The target is a virulence factor domain-containing protein from bacteria, and the binder is a nanobody, a small single-domain antibody. Structures and outcomes alike are computed, not measured: a model predicts each interface and scores how an edit should change binding. Whether any of these designs really binds is unknown.

Residues are counted straight along each chain, not by an antibody numbering scheme. Each mutant below is built on the incumbent, the best design so far, and replaces it only if it is predicted to be better.

Target: MQEFLARISQRRAASRSGRLRGSGILTRYQILYWKTVPAQVKVFPESGRPLTRLMPDRFQAEIDRMAMEQGLAGTDDYLNQWQWTAKLERSGNPAQVLEALIQELEAEWNSRSSE

Starting nanobody: QVQLQESGGGLVQAGGSLRLSCAASERSDRIKFTGWFRQGPGKEREFAAAIRLSDGSTYYADSVKGRFTISRDNDKNTVYLQMNSLKPDDTAVYYCAAMELPYPELVRFSEFYDYWGQGTQVTVSS

Predicted complex (target, then binder):
């Protein structure tokens, strides 16, 4: 269930080891999933409120489609599929991390859909 | 940068009424729901009510249904909670919160709300 999500998070954390050094800032973040579909990205600045961004509308449409197709709409099983990842860290300031995560999640999703 | 500010809390006798307001600092198309949560002494924060800003659909906890009414004024970026027939058990800090996710099934769960006010105290004496 979470191995796909873990592989995504692990790939991002391990990629570019030692070659890409940001401004020296590490930003904490979490991703909200429904099953394997990313829905929202949350990043945590050193001070102040978290910054959030919904994934594009097609992700919401996919959650709706999967929920209806699998008979989950209106059930406890549907609600149980909503999960935040653990808090992870990534080089970059909060805005940079937020934009990078959105683009990487979109790219990963597009590669799944094109197969 | 939406900021939420609650007002209208205070001390009231049992059976009385209060009206809470939640003003948002700016209009945001990202916000789909505004809701109220409350935390009584020694208790966990619990859902009270929510409203969908697009169509005015309302959602209530069983403990307040029939006594509380949530409403909105989108032109003023303000949501109201009219609390009638107040009981000592309604004593709590009331928090306004806003949610960007468009799923009404999630409105009662605080972990899905993205913006929170500082809270306003409501005390109901017997």
């Amino acid at each position: 269930m979470q191995e796909f999500l873990a592989r995504i998070s692990q790939r991002r954390a391990a990629s570019r080891s030692g070659r890409l050094r940001g401004s020296g800032i590490l930003t904490r973040y979490q991703i909200l999933y429904w099953k394997t579909v990313p829905a929202q990205v949350k990043v945590f600045p050193e001070s102040g409120r978290p910054l959030t961004r919904l994934m594009p509308d097609r992700f919401q449409a996919e959650i709706d489609r999967m929920a209806m197709e699998q008979g989950l709409a209106g059930t406890d099983d549907y609600l149980n599929q909503w999960q935040w990842t653990a808090k992870l860290e990534r080089s970059g300031n909060p805005a940079q991390v937020l934009e990078a995560l959105i683009q990487e999640l979109e790219a990963e999703w597009n590669s799944r859909s094109s197969e | 940068q939406v900021q939420l500010q609650e007002s209208g809390g205070g001390l009231v006798q049992a059976g009385g009424s209060l009206r809470l307001s939640c003003a948002a600092s700016e209009r945001s198309d990202r916000i789909k729901f505004t809701g109220w949560f409350r935390q009584g002494p020694g208790k966990e924060r619990e859902f009270a009510a929510a409203i969908r800003l697009s169509d005015g659909s309302t959602y209530y906890a069983d403990s307040v249904k029939g006594r509380f009414t949530i409403s909105r004024d989108n032109d003023k970026n303000t949501v109201y909670l009219q609390m009638n027939s107040l009981k000592p058990d309604d004593t709590a800090v009331y928090y306004c919160a806003a949610m960007e996710l468009p799923y009404p099934e999630l409105v009662r769960f605080s972990e899905f709300y993205d913006y929170w006010g500082q809270g306003t105290q409501v005390t109901v004496s017997s």

In the starting model, the nanobody leans on the target mostly through its long third binding loop, CDR3. The surface it covers mixes greasy target residues (L32, L54, L79, W82) with polar ones (Q40, T52, Q60, Y78). On the binder, L101 packs against L32 and L54, P102 against Q60, and Y103 against Q60 and W82. E105 rests on Y78, L106 on W82, F109 on L79, and F112 on L32 and W82. E100 hydrogen-bonds to T52 and D114 to Q40. At the edge, the backbones of V2 and W116 each hydrogen-bond to the target's R49.

## Y103M + E111Y

Both edits fall in CDR3. Y103 lies against the target's Q60 and W82, while E111 only grazes W84. The first edit swaps an aromatic ring for a flexible, sulfur-containing chain; the second swaps a negative charge for a ring.

This mutant is predicted to be strongly harmful, so the incumbent stays. The model finds no placement it trusts for either new side chain, so there are no new contacts to read. The edits came together, and nothing here says which does the damage.

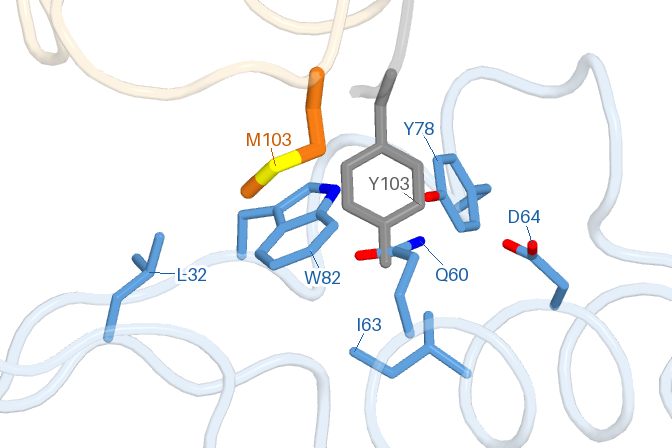
Close-up of Y103M, with the old side chain in gray, the new one in orange, and target residues L32, Q60, I63, D64, Y78 and W82 in blue. Only one of the repeated predictions is pictured each time, with dashes for its possible hydrogen bonds; the text counts only contacts that most of the models share.

## F109R + F112I

Here two CDR3 phenylalanines change. F109 packs on the target's L79, and F112 on L32 and W82. Arginine brings a positive charge to the first position, and isoleucine brings a smaller, ringless side chain to the second.

The modelled interface deteriorates badly, and the incumbent is kept. Neither new residue settles into a reliable pose. A likely reason is that both edits weaken greasy contacts, one by adding charge and the other by removing an aromatic ring, though their shares can't be separated.

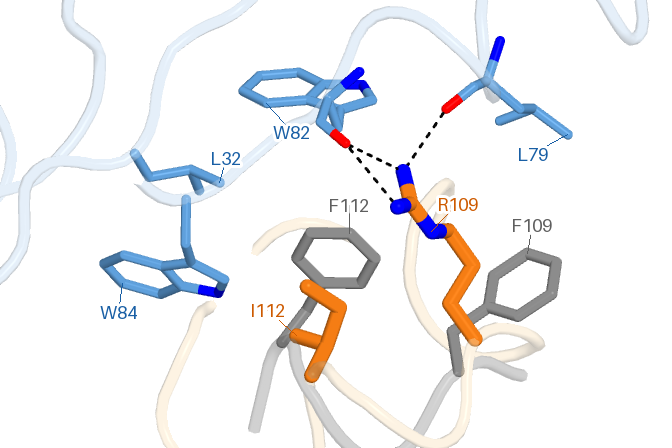
Close-up of F112I and F109R, with target residues L32, L79, W82 and W84.

## R30S + P102R

R30 sits in the first binding loop, CDR1, where it makes only slight contact with the target's T52 and R53. P102, in CDR3, packs on Q60. The mutant puts a small, neutral serine at 30 and a long, charged arginine at 102.

By the score it is inferior, plainly but not drastically, and the incumbent holds. The model is unsure where either new side chain goes. Arginine may be too large and too polar for the place where proline packs, but R30S could also contribute.

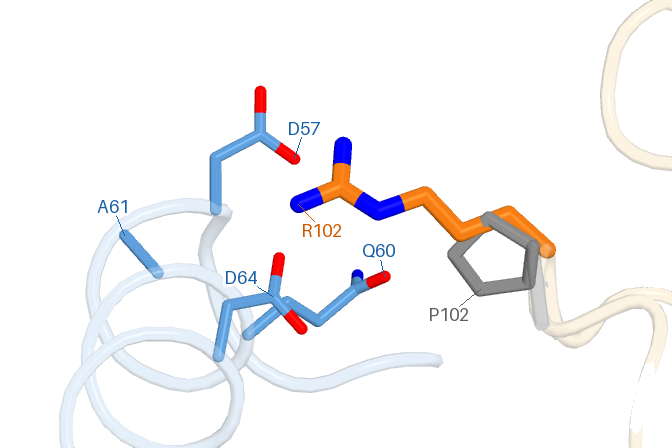
Close-up of P102R, with target residues D57, Q60, A61 and D64.

## L106F

This mutant carries a single edit. L106, in CDR3, packs on the target's W82, and phenylalanine would put a bulkier, aromatic side chain in its place.

The edit is predicted to be very damaging, and leucine stays. No dependable pose emerges for F106. Since nothing else changed, the loss belongs to this edit. The added bulk probably doesn't fit against W82.

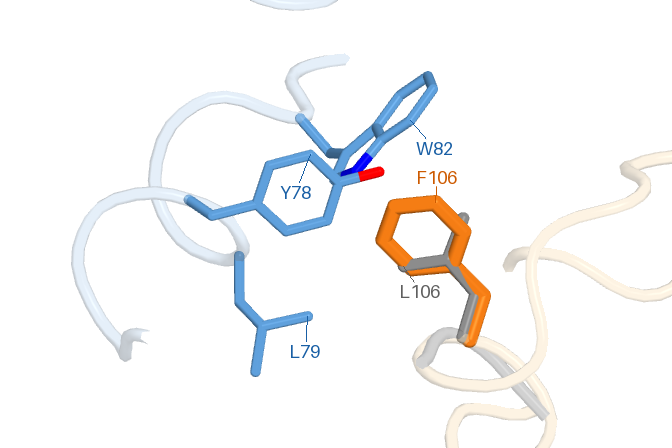
Close-up of L106F, laid onto the earlier design's pose, with target residues Y78, L79 and W82.

## F109I + E111Y

F109 packs on the target's L79, and E111 has only a light touch on W84. Isoleucine keeps position 109 greasy but gives up the ring, while tyrosine again replaces the charge at 111.

The modelled interaction gets much weaker, and neither edit is carried forward. The predicted structure is too uncertain to show what the new residues touch. Isoleucine may lack the size or the aromatic face that F109 offers L79, but E111Y is an equally open suspect.

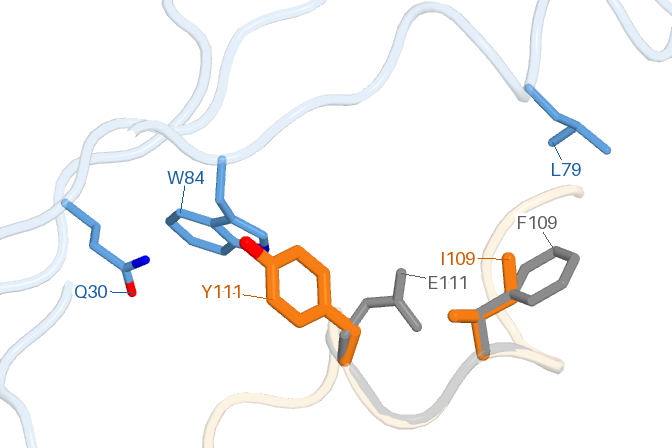
Close-up of E111Y and F109I, laid onto the earlier design's pose, with target residues Q30, L79 and W84.

## E105K + L106V

These neighbors in CDR3 touch different parts of the target: E105 rests on Y78 and L106 on W82. Lysine reverses the charge at 105, and valine shortens the greasy side chain at 106.

The mutant is far inferior by the score, so E105 and L106 both remain. Neither replacement is placed with confidence. Valine probably fills less of the space against W82, and the reversed charge may hurt as well; the pair doesn't tell them apart.

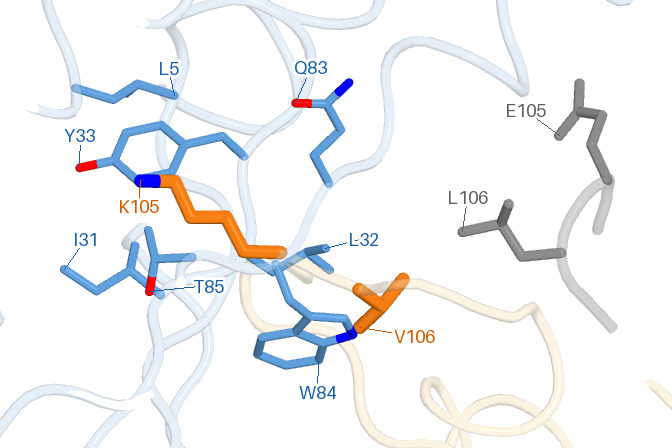
Close-up of E105K and L106V, laid onto the earlier design's pose, with target residues L5, I31, L32, Y33, Q83, W84 and T85.

## E100Q

E100, near the start of CDR3, hydrogen-bonds to the target's T52. Glutamine is almost the same size but carries no charge.

This edit is predicted to be helpful, by a clear margin, and E100Q joins the incumbent. Q100 keeps the hydrogen bond to T52. Nearby, D114 now hydrogen-bonds to T52 and packs on it, and Y115 packs on R49. The likely lesson is that the negative charge at 100 isn't needed, since a neutral residue makes the same bond.

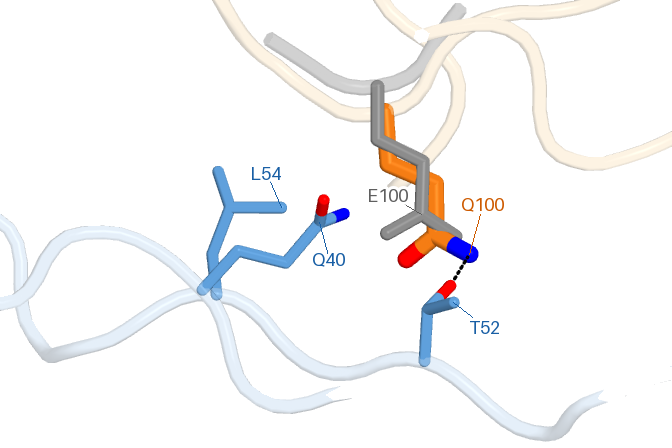
Close-up of E100Q, with target residues Q40, T52 and L54.

## Y115T

Y115, at the end of CDR3, packs on the target's R49. Threonine is much smaller and has no ring, though it keeps a hydroxyl group.

The edit is predicted to be harmless, with no real change either way, so the incumbent keeps its tyrosine. T115 still packs on R49 and also hydrogen-bonds to it, while Q100 gains packing on L54. The new hydrogen bond may make up for the lost bulk.

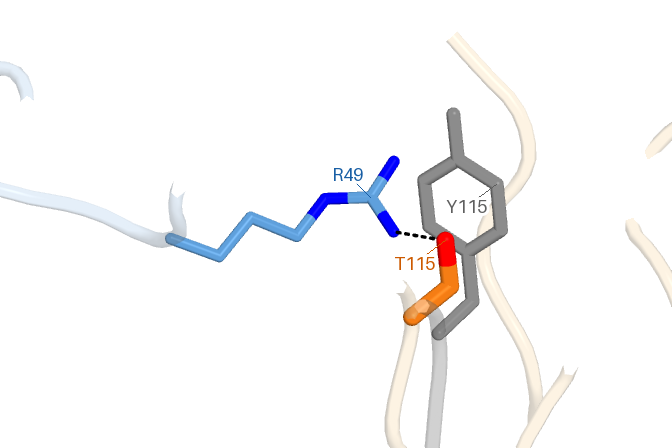
Close-up of Y115T, with target residue R49.

## R30S + E111Q

In the incumbent, R30 sits close to the target's R53, another positive charge. E111 lightly touches K42 and W84. Serine and glutamine make both positions neutral.

The modelled interface gets worse, by a plain margin, and both edits are dropped. S30 has no steady contact with the target, and Q111 touches the same residues as lightly as before. The visible loss is elsewhere: D114 gives up its hydrogen bond to T52, which may be part of the cost.

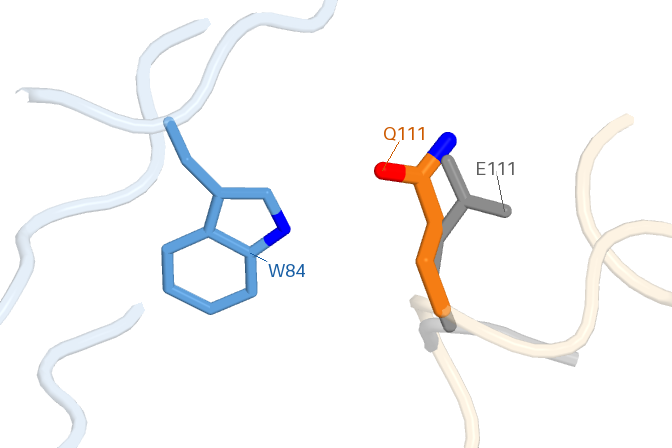
Close-up of E111Q, with target residue W84.

## L101N + D114H

L101 packs on the target's L32, Q40 and L54. D114 hydrogen-bonds to T52 and packs on it. Asparagine makes position 101 polar, and histidine replaces the acid at 114 with a ring.

This combination is predicted to be severely damaging, and the incumbent is unchanged. The model can't settle on a pose for either residue. Polar asparagine is probably a poor partner for two target leucines, but the change at 114 may matter too.

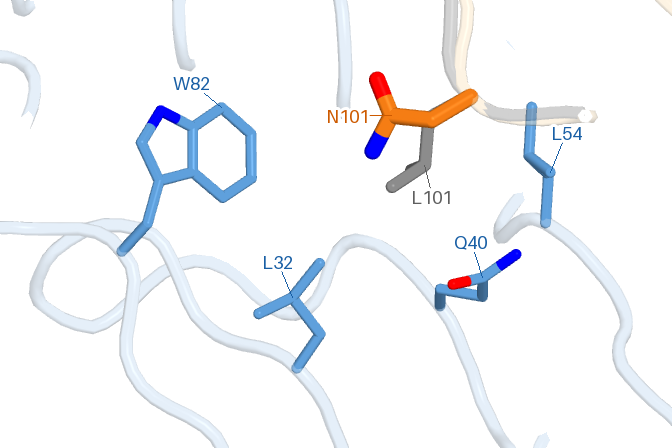
Close-up of L101N, laid onto the earlier design's pose, with target residues L32, Q40, L54 and W82.

## L106F, on the newer incumbent

The edit at 106 returns, now with Q100 in the background. As before, L106 packs on the target's W82, and phenylalanine is the larger, aromatic replacement.

Again the modelled interaction becomes far weaker, and L106 stays. F106 still has no trustworthy placement. The same result in two backgrounds supports the idea that the extra size is poorly accommodated.

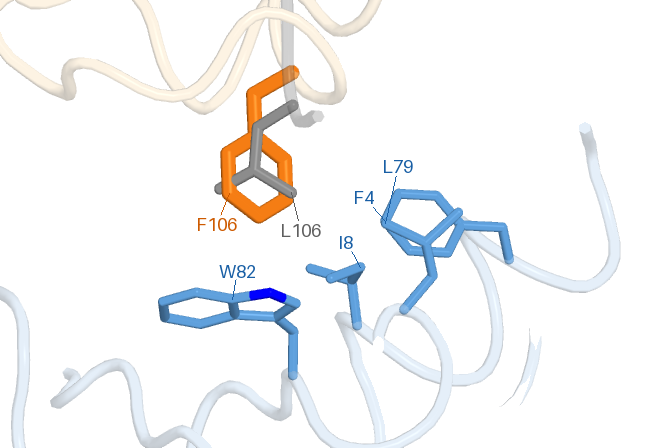
Close-up of L106F, with target residues F4, I8, L79 and W82.

## L101V + P102T

L101 packs on the target's L32, Q40 and L54, and P102 on Q60. Valine is a shorter greasy residue than leucine. Threonine is polar where proline is not.

The score puts this mutant far behind, and neither edit survives. Its contacts can't be read with any confidence. Valine may simply reach less of the leucine-rich surface, though the loss could equally come from 102.

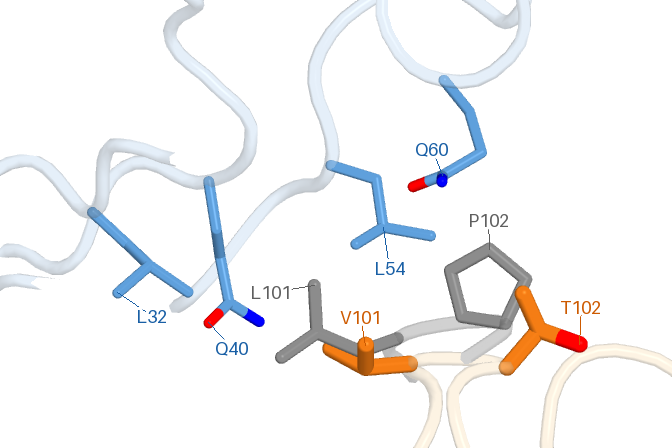
Close-up of L101V and P102T, with target residues L32, Q40, L54 and Q60.

## Q100L + Y103R

Q100 hydrogen-bonds to the target's T52, and Y103 packs on Q60, I63 and W82. Leucine gives up the hydrogen bond at 100 for a greasy side chain. Arginine puts a long, positively charged one at 103.

The mutant is predicted to be hugely advantageous, and both edits enter the incumbent. R103 forms a salt bridge with D64, hydrogen-bonds to Q60's side chain and backbone, and still packs on I63 and W82. L100 packs on T52. E105 now hydrogen-bonds to Y78 and packs on L79, and E111's backbone hydrogen-bonds to W84, while L101 loses its contact with Q40. Opposite charges meeting at D64 probably help, but leucine's share is unknown.

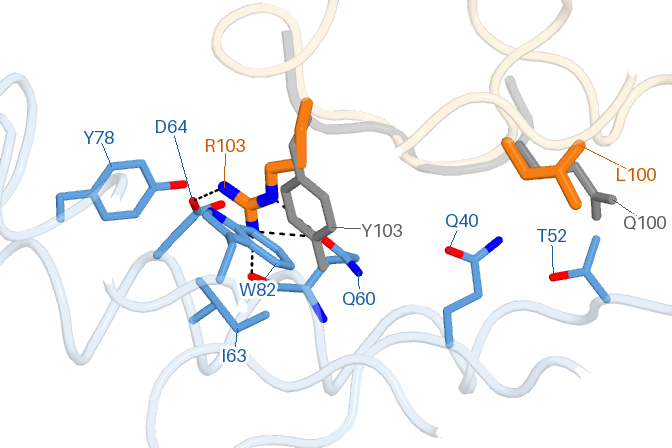
Close-up of Y103R and Q100L, with target residues Q40, T52, Q60, I63, D64, Y78 and W82.

## L101Y + E105V

L101 packs on the target's L32 and L54. E105 hydrogen-bonds to Y78 and packs on Y78 and L79. Tyrosine is larger and more polar than leucine, and valine is uncharged and can't hydrogen-bond through its side chain.

The modelled interface deteriorates sharply, leaving the incumbent in place. No firm pose is available for either new residue. Valine can't replace E105's hydrogen bond, and tyrosine may be too big at 101; either or both could explain the loss.

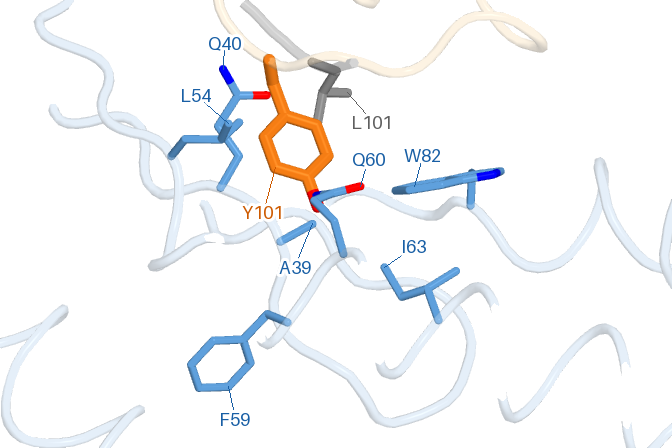
Close-up of L101Y, laid onto the earlier design's pose, with target residues A39, Q40, L54, F59, Q60, I63 and W82.

## R30S + E111Q, on the newer incumbent

This pair returns with L100 and R103 in place. R30 now has only a faint contact with the target's R53, and E111 hydrogen-bonds to W84 through its backbone.

This time the pair is superior by the score, by a clear margin, and both edits are carried forward. S30 makes no steady contact, Q111 keeps the backbone hydrogen bond to W84, and L100 loses its packing on T52. The contacts don't explain the gain, or why the same pair did worse before. The background evidently matters.

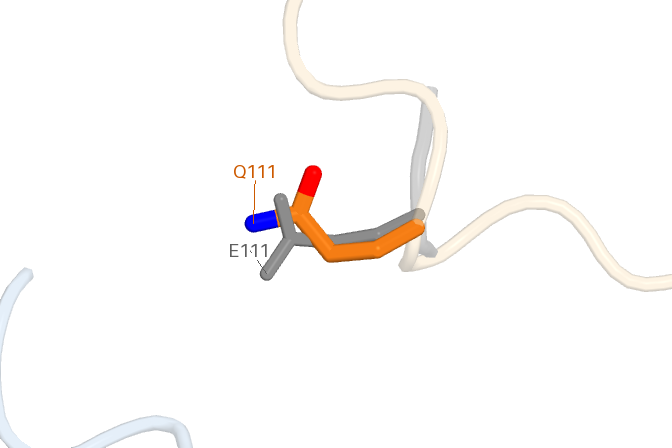
Close-up of E111Q, with no target residue close enough to be drawn.

## R103F + D114N

R103 forms a salt bridge with the target's D64, hydrogen-bonds to Q60 (side chain and backbone) and Y78, and packs on W82. D114 hydrogen-bonds to Q40 and packs on T52. Phenylalanine and asparagine remove both charges.

The mutant is predicted to be extremely harmful, so R103 and D114 stay. F103 packs on Q60, I63 and W82 but has no charge to offer D64. N114 keeps D114's contacts. Elsewhere, F109 gains packing on L79, L101 loses L32, and E105 loses both its hydrogen bond to Y78 and its packing on L79. The lost salt bridge is a likely cause, though D114N isn't cleared.

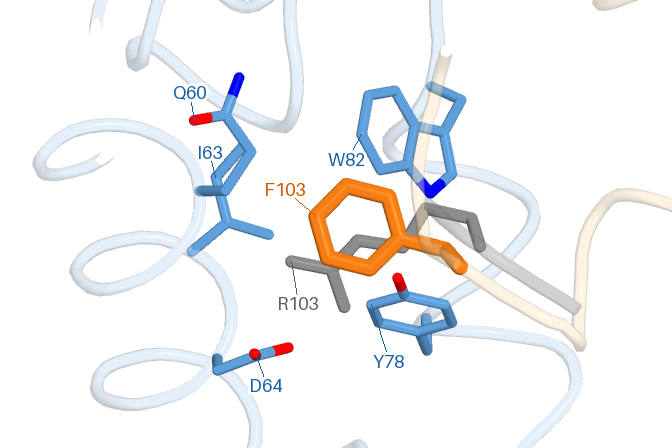
Close-up of R103F, with target residues Q60, I63, D64, Y78 and W82.

## The best design

The overall best is the last incumbent, which differs from the start by R30S, E100L, Y103R and E111Q. It is predicted to be far better than the starting design, and its modelled interface is confident.

Best nanobody: QVQLQESGGGLVQAGGSLRLSCAASERSDSIKFTGWFRQGPGKEREFAAAIRLSDGSTYYADSVKGRFTISRDNDKNTVYLQMNSLKPDDTAVYYCAAMLLPRPELVRFSQFYDYWGQGTQVTVSS

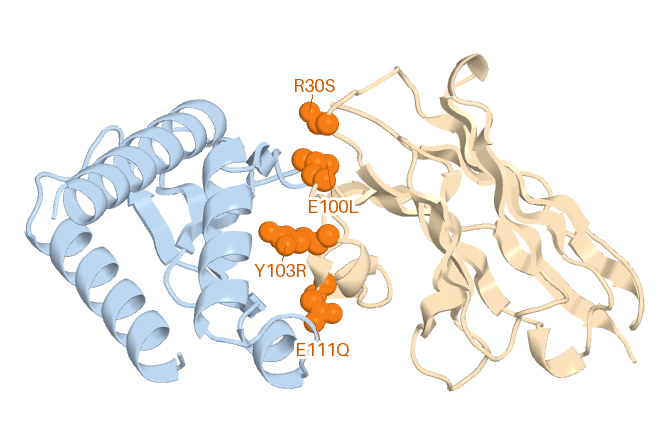
The whole final complex, with the target in pale blue, the binder in pale orange, and the side chains that differ from the start as orange spheres.

## What this target wants from a binder

The predictions favor a greasy core in CDR3 with well-placed charges around it. L106 is the clearest case: phenylalanine alone fails there twice, and valine fails alongside another edit, so leucine's size seems to suit W82. Leucine is also favored at 101, against L32, L54 and W82. Asparagine, valine and tyrosine all do badly there, though always with a second edit.

Position 103 favors arginine, which can reach D64, Q60 and Y78 while packing on W82. Methionine and phenylalanine, which carry no charge, sit in failing mutants. At 105, glutamate is the safe choice beside Y78 and L79, since lysine and valine both come with large losses. At 100, the charge is dispensable: glutamine alone beats glutamate, and leucine is part of the best design.

Keep proline at 102, phenylalanine at 109 and 112, and aspartate at 114, with the caution that their replacements were only tried in pairs. Position 115 looks more forgiving, as threonine does about as well as tyrosine. Serine at 30 and glutamine at 111 help only in the later background, so they are best judged in context.

What to avoid, then, is a changed size at 106, a polar or resized side chain at 101, and the loss of the positive charge facing D64.